# Binding the sigma-70 region 4 domain with a three-helix contact surface

Target, RNA polymerase sigma-70 region 4 domain-containing protein: MIDKETFRKTEGRIYRYYENLKKIDMLEHRCMVLENTKEQLRNDIKNTNVSIETDMNMGIGYEERVQTSSTCTSYAEKEIARQVNKMIQEWKDIRKEILKIHSKIRELNKQDPDMKYAIGLLDTQYRLIADMKYKDQLSLEKIGLKLNMDKSTVSRTRERIVKDVSKVVNL

Starting binder, a minibinder of 82 residues: MDLFEKVMELFKKYGAKLSDEELEIMKRNYEKLKEKYPGNKDLFKLQLLMAYKAYVIDNKDLSDDDKLKLMSEVEKLIDKEN

Modelled complex:
């Protein structure tokens, strides 16, 4: 029923589907890391601002001792403001990156909906073998060792997975 | 209406809630910055803008989009100050 060319094309589509799933998993993890970094930046910006306010309140008592101030003081104050503005820009940049990643995830989720449906029809055993073969890219021998199955049985199951998927995606 | 009041009206417009304690601290900071930099408007504006952007980012009532918009509006307002 299935020729070699159709088998190879279908298996190629299965590999691409699982590659997209791996990309989505990686992108979701990156979003989580970026959200944590953005929260840390919010805290750093807040704490720096509180520190500046505290120093200024101490300055009231210090102003009564008139000894001051020079180009060095003004430079230090400008440098602190520059550093805070840099943190604010980093916060903005992280937000933009998170939105860009969400857009990429939506794009990947739209690819090959027929394959998504076909893979969803596989029973639990077939799905487990497909995950090992096409996502984890394990050899048929290693899959057999993990599942306590003969390599030949794993090979026949792989062939049946491709045939079953082909019947769905080639309607 | 002075600059501090104009900025607080912008915060109110965007729904950025400030406690009475926060308002008092911000008002005191504004007055101290005026005293510290009487002849250096550039440094006054720099320090004021930094403080207000920090309060915007820390605000718990605003979405990230509204934080960006409010920071932009505050910057425009302070840049116009003579």
């Amino acid at each position: 029923m299935i020729d070699k060319e159709t088998f190879r094309k279908t298996e190629g589509r299965i590999y691409r589907y699982y590659e997209n799933l791996k990309k989505i998993d990686m992108l979701e993890h990156r979003c989580m890391v970026l959200e944590n970094t953005k929260e840390q930046l919010r805290n750093d910006i807040k704490n720096t601002n509180v520190s500046i306010e505290t120093d200024m309140n101490m300055g009231i008592g210090y102003e009564e001792r008139v000894q001051t101030s020079s180009t060095c003081t003004s430079y230090a104050e400008k440098e602190i403001a520059r550093q805070v503005n840099k943190m604010i820009q980093e916060w903005k940049d992280i937000r933009k990156e998170i939105l860009k990643i969400h857009s990429k995830i939506r794009e990947l989720n739209k690819q090959d909906p027929d394959m998504k449906y076909a893979i969803g029809l596989l029973d639990t055993q077939y799905r487990l073998i497909a995950d090992m073969k096409y996502k984890d890219q394990l050899s048929l021998e290693k899959i057999g060792l993990k599942l306590n199955m003969d390599k030949s049985t794993v090979s026949r199951t792989r062939e049946r997975i491709v045939k079953d998927v082909s019947k769905v995606v080639n309607l | 209406m002075d600059l501090f009041e104009k900025v607080m009206e912008l915060f109110k417009k965007y729904g950025a809630k400030l406690s009475d304690e926060e308002l008092e601290i911000m008002k005191r900071n504004y007055e101290k910055l005026k005293e510290k930099y009487p002849g250096n408007k550039d440094l006054f504006k720099l320090q004021l803008l930094m403080a207000y952007k920090a309060y915007v980012i820390d605000n718990k009532d605003l979405s990230d989009d509204d934080k960006l918009k409010l920071m932009s509006e505050v910057e425009k307002l302070i840049d116009k100050e003579n």

Every structure and every binding effect described here was computed; none was measured.

## Binder helix 2, around position 32

Step 1 put arginine in place of Lys32 and serine in place of Ala51 in the binder, a pair expected to leave affinity for the target about where it was. The baseline, at this point the starting design, had Lys32 on helix 2 resting against the target's Met56, while Ala51 on helix 3 only grazed Asn49. Arg32 kept Met56 and added a salt bridge to the target's Glu77, and Ser51 hydrogen-bonded to Glu53. Against that, the binder's Asn29 and Leu33 let go of Met56, and Tyr37 lost its packing against Glu77. The gains and losses may simply have offset each other. The baseline stayed as it was.

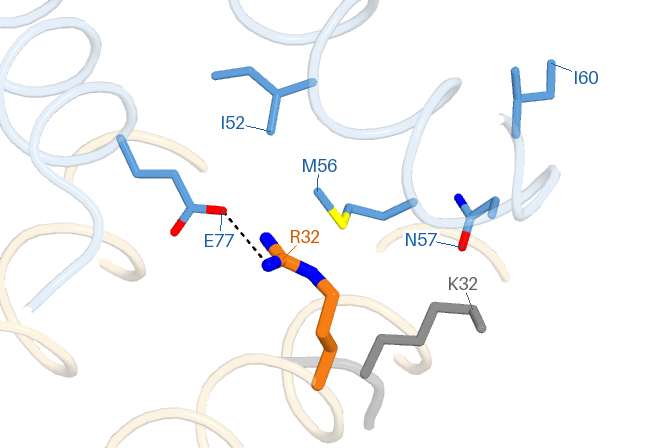
Close-up of arginine in place of Lys32, with the old side chain in gray, the new one in orange and the target's Ile52, Met56, Asn57, Ile60 and Glu77 in blue. Only one of the repeated predictions is pictured each time, with dashes for its possible hydrogen bonds; the text follows the consensus of the predictions, so the two can differ.

Step 2 tried leucine in place of Asn29, methionine in place of Ala54, leucine in place of Ile57 and glutamine in place of Asp65. Predicted affinity for the target after these four edits: much reduced. In the baseline, Asn29 touched Met56, Ala54 sat against Asn49, Ile57 filled a site formed by Arg42, Ile45, Ile88 and Trp91, and Asp65 on helix 4 paired with Arg95. The variant could not be placed on the target with any confidence, so there are no new contacts to compare. One plausible contributor is glutamine's lack of charge, which rules out a salt bridge with Arg95, but the four edits can't be separated. The baseline was kept.

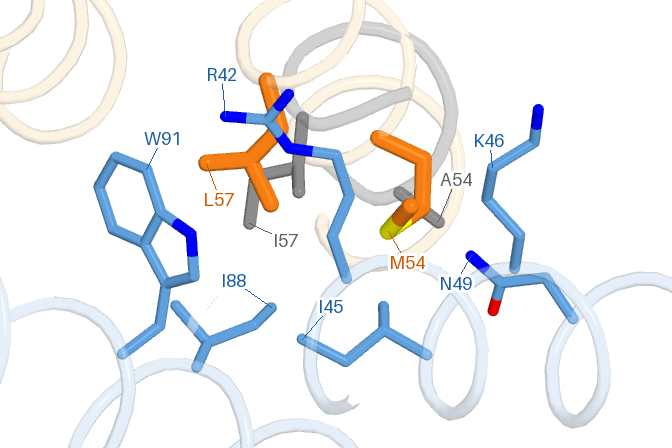
Close-up of leucine in place of Ile57 and methionine in place of Ala54, with the target's Arg42, Ile45, Lys46, Asn49, Ile88 and Trp91.

Step 3 combined threonine in place of Ile25, arginine in place of Lys32, phenylalanine in place of Leu46 and alanine in place of Asp58. Entry for the four together — predicted effect: favorable for binding, by a plain margin. Thr25 settled against the target's Glu53, which Ile25 had only brushed. Arg32 again held Met56 and paired with Glu77. Leu46 had covered Lys78 and Ala81; Phe46 covered Ala81 and Arg82. Asp58 gave up a salt bridge with Arg42, yet Ala58 stayed against Lys46 and its backbone hydrogen-bonded to Arg42. Phenylalanine's larger hydrophobic surface may have helped, though no single edit can be credited. This design, with all four edits, became the new baseline.

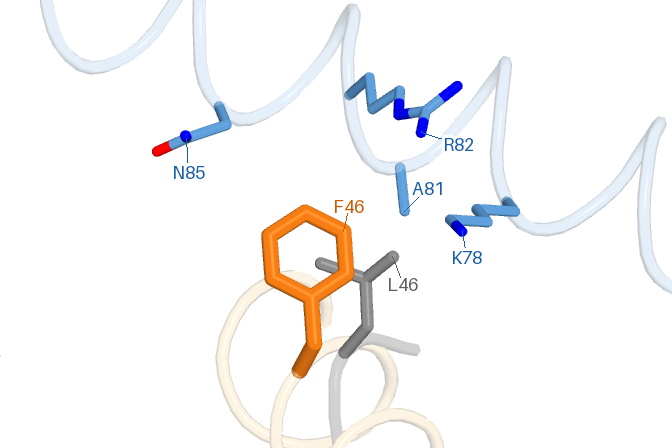
Close-up of phenylalanine in place of Leu46, with the target's Lys78, Ala81, Arg82 and Asn85.

Step 4 put lysine back in place of Arg32, and added proline in place of Ala51, leucine in place of Lys53 and lysine in place of Tyr55. The variant showed much reduced predicted binding to the target. The whole binder shifted. Lys32 no longer held any target residue steadily, and Lys36 lost both Ser74 and its salt bridge with Glu77. Leu53 had only a glancing contact with Ile88, where Lys53 had packed. Lys55 did form a salt bridge with Glu53 in place of tyrosine's hydrogen bond, and Pro51 gained contacts with Asn49 and Ile52. Proline tends to disrupt helices, which may be part of why the pose moved. The baseline from step 3 stood.

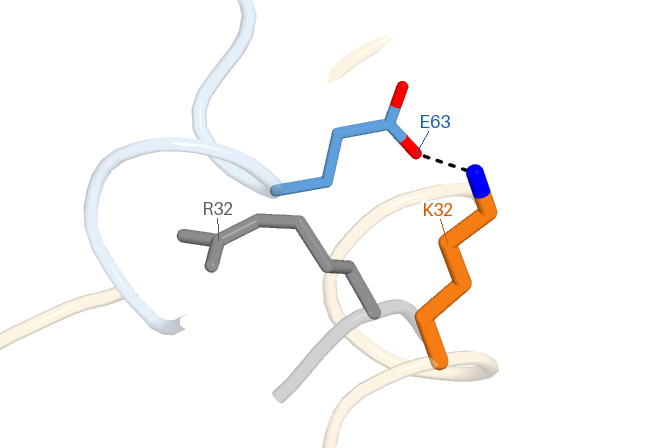
Close-up of lysine in place of Arg32, with the old binder laid onto the new pose and the target's Glu63 drawn.

## Binder helix 3, facing Lys78 and Ala81

Step 5 tried valine in place of Phe46, arginine in place of Lys53, tryptophan in place of Tyr55 and glutamate in place of Asp64. For binding to the target, the set was predicted to be harmful. Phe46 had covered Ala81 and Arg82; Val46 just reached Ala81. Trp55 lost both the hydrogen bond and the packing that Tyr55 had with Glu53. Arg53 behaved like Lys53, lying against Ile88 with its positive charge near Lys92. Glu64 kept the salt bridge with Lys38 and added one with Arg95, but also came close to the like-charged Glu35. Valine's smaller side chain probably left Ala81 and Arg82 less well covered. The baseline did not change.

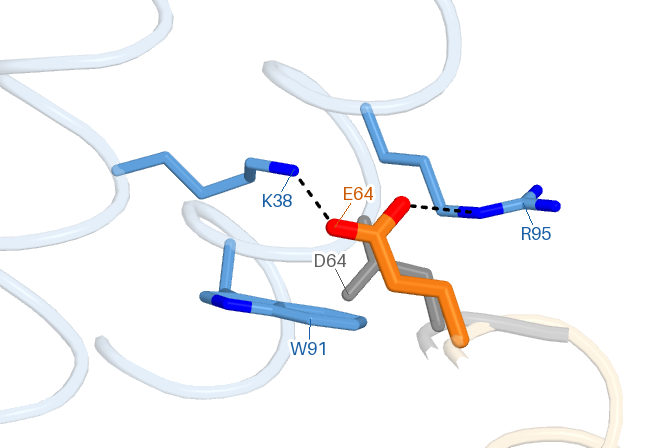
Close-up of glutamate in place of Asp64, with the target's Lys38, Trp91 and Arg95.

Step 6 placed aspartate in place of Leu43 and threonine in place of Ala51 in the binder, and the pair is expected to leave affinity for the target roughly intact. Leu43 had packed against the target's Lys78; Asp43 formed a salt bridge with the same residue. Thr51, like Ala51, made only slight contact with Asn49. Lysine offers both a hydrocarbon chain and a positive charge, which may be why either side chain suited it. With no clear gain, the baseline was retained.

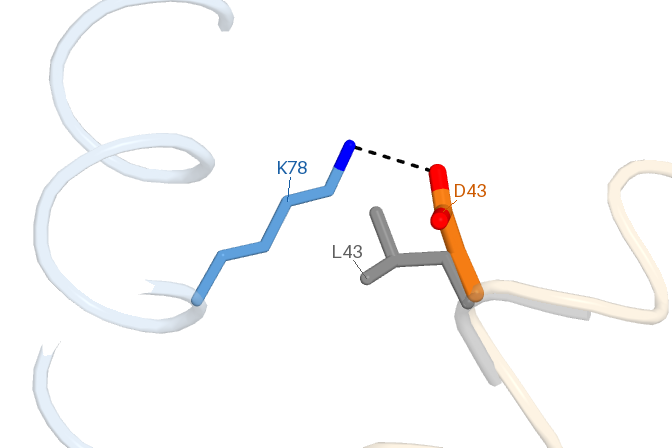
Close-up of aspartate in place of Leu43, with the target's Lys78.

## Binder helix 4, around Trp91 and Arg95

Step 7 paired tyrosine in place of Arg32 with arginine in place of Leu68. Predicted affinity for the target after both edits: much reduced. Arg32 had bridged to Glu77 and lain against Met56, while Leu68 had packed against Trp91, Lys92 and Arg95. No reliable docked arrangement emerged for the variant, so its contacts are unknown. Arginine at 68 would bring a positive charge toward two others, a likely penalty, although the loss of Arg32 may matter as much. The baseline carried on.

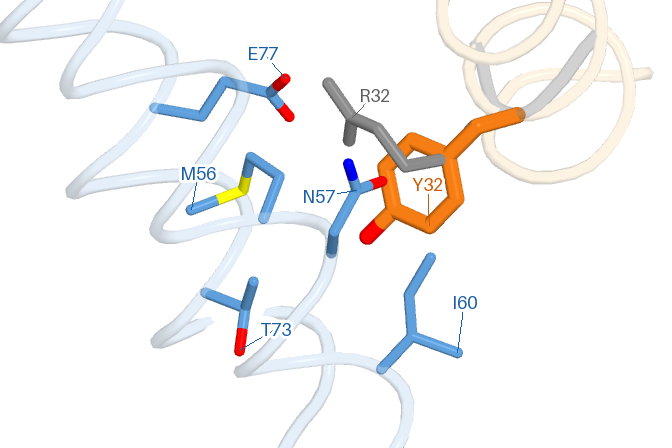
Close-up of tyrosine in place of Arg32, with the variant laid onto the earlier design's pose and the target's Met56, Asn57, Ile60, Thr73 and Glu77 drawn.

Step 8 introduced asparagine in place of Tyr55, methionine in place of Ala58, leucine in place of Asp64 and arginine in place of Lys67. Entry for the set — predicted effect: strongly unfavorable for binding. The baseline had Tyr55 hydrogen-bonded to Glu53, Ala58 against Lys46, Asp64 paired with Lys38, and Lys67 lying along Trp91. The variant's position on the target was too uncertain to read. Leucine cannot replace aspartate's charge opposite Lys38, which may account for some of the loss. The baseline remained in place.

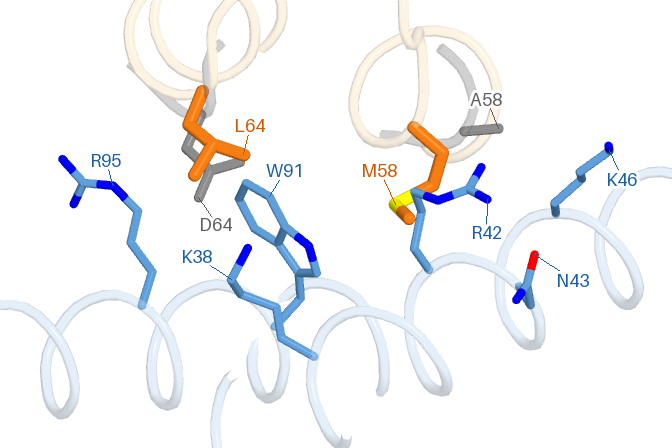
Close-up of methionine in place of Ala58 and leucine in place of Asp64, with the variant laid onto the earlier design's pose and the target's Lys38, Arg42, Asn43, Lys46, Trp91 and Arg95 drawn.

Step 9 swapped in glycine in place of Ile57 and proline in place of Asp64. This variant showed much reduced predicted binding to the target. Ile57 had been in contact with Arg42, Ile45, Ile88 and Trp91, and Asp64 with Lys38 and Trp91. Once more, the binder could not be positioned credibly. Glycine has no side chain to fill the hydrophobic site, a probable cost, but proline's share is unknown. The baseline was unchanged.

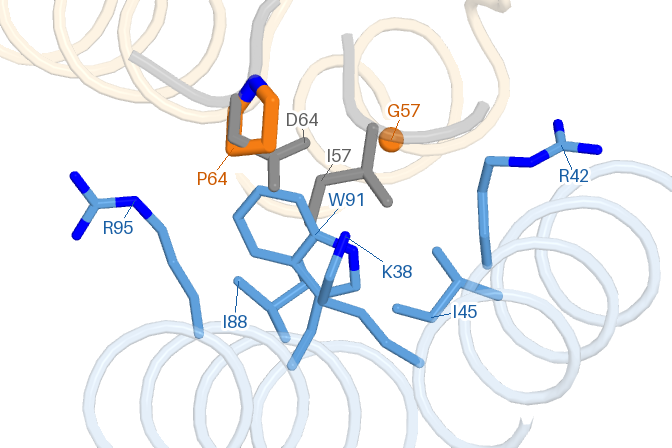
Close-up of glycine in place of Ile57 and proline in place of Asp64, with the variant laid onto the earlier design's pose and the target's Lys38, Arg42, Ile45, Ile88, Trp91 and Arg95 drawn.

Step 10 brought tyrosine in place of Lys36, arginine in place of Asp64, serine in place of Asp65 and methionine in place of Leu68. For binding to the target, the combination was predicted to be severely harmful. Lys36 had paired with Glu77, Asp64 with Lys38 and Asp65 with Arg95, while Leu68 covered Trp91, Lys92 and Arg95. No trustworthy pose was found. Three charged partners were removed at once, and Arg64 would face Lys38 with a like charge, so lost charge pairing is a reasonable suspect. The baseline held.

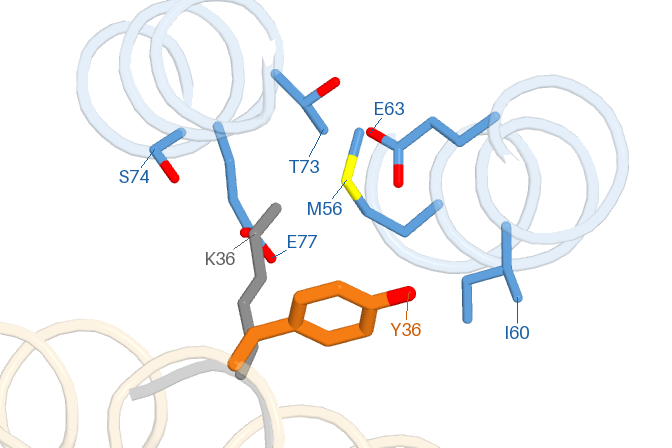
Close-up of tyrosine in place of Lys36, with the variant laid onto the earlier design's pose and the target's Met56, Ile60, Glu63, Thr73, Ser74 and Glu77 drawn.

## Binder helix 3, positions 46 to 51

Step 11 tested alanine in place of Gln47, leucine in place of Met50, serine in place of Ala51 and asparagine in place of Lys60. Together they are expected to lower affinity for the target. Gln47 had packed against Glu77, and Ala47 lost that contact. Leu50 kept Ala81 and Asn85 and added Val84; Ser51 made the same faint contacts as Ala51; Asn60 hydrogen-bonded to Arg42. Elsewhere, Arg32 lost its salt bridge with Glu77, and Lys36 and Leu43 lost packing. Alanine may be too short to cover Glu77, though the wider losses have no obvious single source. The baseline stayed.

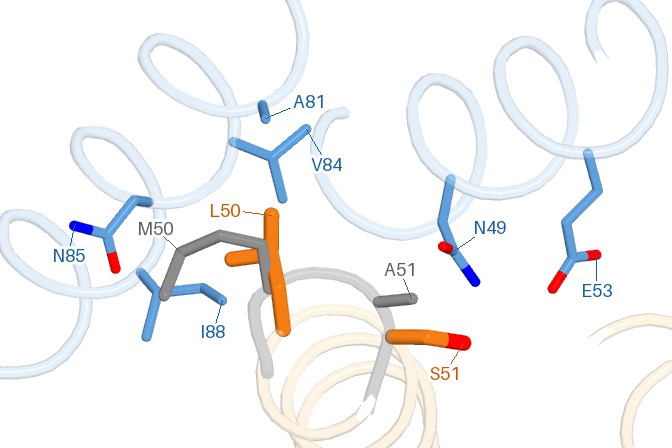
Close-up of leucine in place of Met50 and serine in place of Ala51, with the target's Asn49, Glu53, Ala81, Val84, Asn85 and Ile88.

Step 12 changed four positions: tyrosine in place of Arg28, isoleucine in place of Arg32, glutamine in place of Phe46 and arginine in place of Gln47. Predicted affinity for the target after these edits: reduced. Tyr28 gained packing against Asn57, and Arg47 covered both Glu77 and Ala81. But Ile32 lost the salt bridge with Glu77, and Gln46 held neither Ala81 nor Arg82 as Phe46 had. Uncharged isoleucine cannot pair with Glu77, a likely part of the cost. The baseline was not replaced.

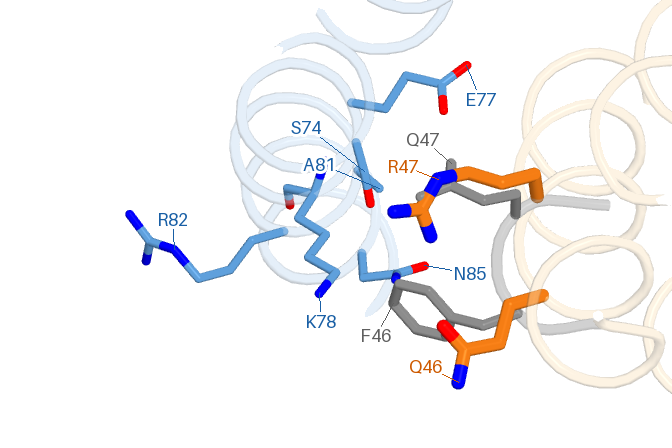
Close-up of arginine in place of Gln47 and glutamine in place of Phe46, with the target's Ser74, Glu77, Lys78, Ala81, Arg82 and Asn85.

Step 13 made two edits, isoleucine in place of Gln47 and serine in place of Ala51. Entry for the pair — predicted effect: favorable for binding, again plainly so. Ile47 packed against Glu77 much as Gln47 had. Ser51 hydrogen-bonded to Asn49, which Ala51 had only grazed. Met50 added Val84, and Arg32 exchanged its packing on Met56 for a hydrogen bond to the backbone of Ile52. Serine's polar group, absent from alanine, may have contributed, but the edits were not tested apart. The design with both became the new baseline.

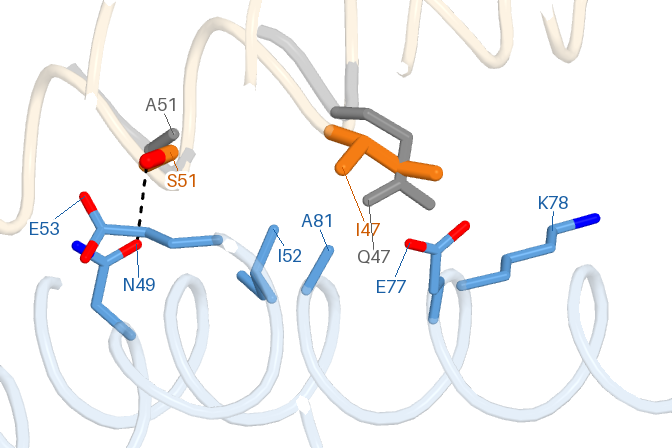
Close-up of isoleucine in place of Gln47 and serine in place of Ala51, with the target's Asn49, Ile52, Glu53, Glu77, Lys78 and Ala81.

## Across the three binder helices

Step 14 put glycine in place of Met26, glutamine in place of Arg32, leucine in place of Lys36 and leucine in place of Ile57. The variant showed reduced predicted binding to the target. Gln32 and Leu36 both lost their salt bridges with Glu77, keeping only marginal contacts. Leu57 still reached Ile45, Ile88 and Trp91 but not Arg42. Thr25 and Tyr55 also came away from Glu53. Removing two positive charges facing Glu77 probably hurt, though the other edits may have too. The baseline from step 13 was kept.

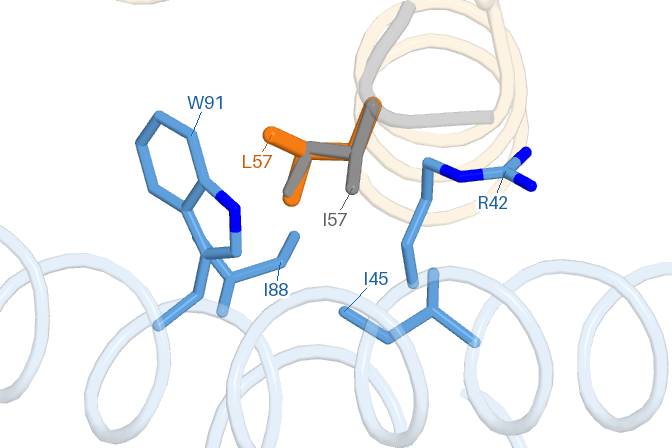
Close-up of leucine in place of Ile57, with the target's Arg42, Ile45, Ile88 and Trp91.

Step 15 tried phenylalanine in place of Leu33, tyrosine in place of Phe46, alanine in place of Asp65 and tyrosine in place of Lys67. For binding to the target, the set was predicted to be severely harmful. Phe33 gained Ile52, Tyr46 kept Ala81 and Arg82, and Tyr67 still lay against Trp91. Ala65, however, lost the salt bridge with Arg95, and Ile57 lost Trp91. Alanine's missing charge may explain some of the drop, but the contacts don't account for its size. The baseline stood.

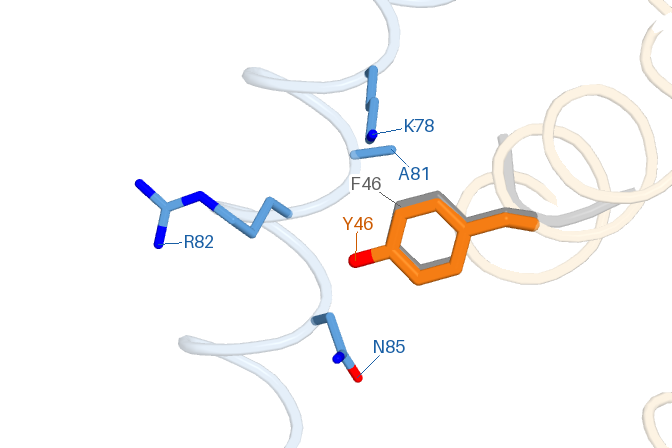
Close-up of tyrosine in place of Phe46, with the target's Lys78, Ala81, Arg82 and Asn85.

The best design overall was therefore the one from step 13, predicted to bind far better than the starting design: MDLFEKVMELFKKYGAKLSDEELETMKRNYERLKEKYPGNKDLFKFILLMSYKAYVIANKDLSDDDKLKLMSEVEKLIDKEN

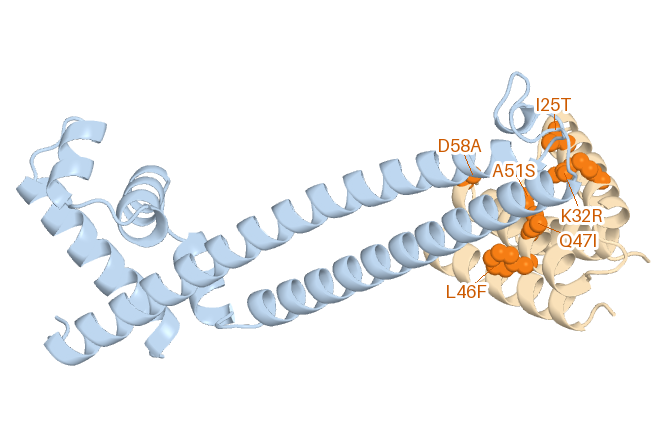
The whole final complex, with the target in pale blue, the binder in pale orange and the side chains that differ from the start as orange spheres.

## What this target wants from a binder

The predictions favor a hydrophobic center flanked by matched charges. Ile57 filled the site among Arg42, Ile45, Ile88 and Trp91, and sets containing leucine or glycine there fared worse. Phe46 suited Ala81 and Arg82; valine, glutamine and tyrosine all appeared in weaker sets, though tyrosine kept the contacts. Leu68 belongs against Trp91, Lys92 and Arg95, where arginine and methionine both came with large predicted losses.

Around that center, the target's Glu77 calls for positive charge from Arg32 and Lys36, while its Lys38 and Arg95 call for aspartate at 64 and 65. Every set that replaced either aspartate did worse, even the one in which glutamate kept the pairing. Tyr55 is the favored partner for Glu53.

Some positions were more forgiving. Position 43 accepted leucine or aspartate, and position 51 accepted small side chains, with serine in the best design. Isoleucine at 47 and alanine at 58 arrived in improved sets, so they are worth keeping without being proven individually.

What the predictions advise against is proline in the contacting helices, added positive charge beside Lys92 and Arg95, and uncharged residues opposite Glu77 or Arg95. Since edits always came in groups, these remain leanings; testing them one at a time would show which matter most.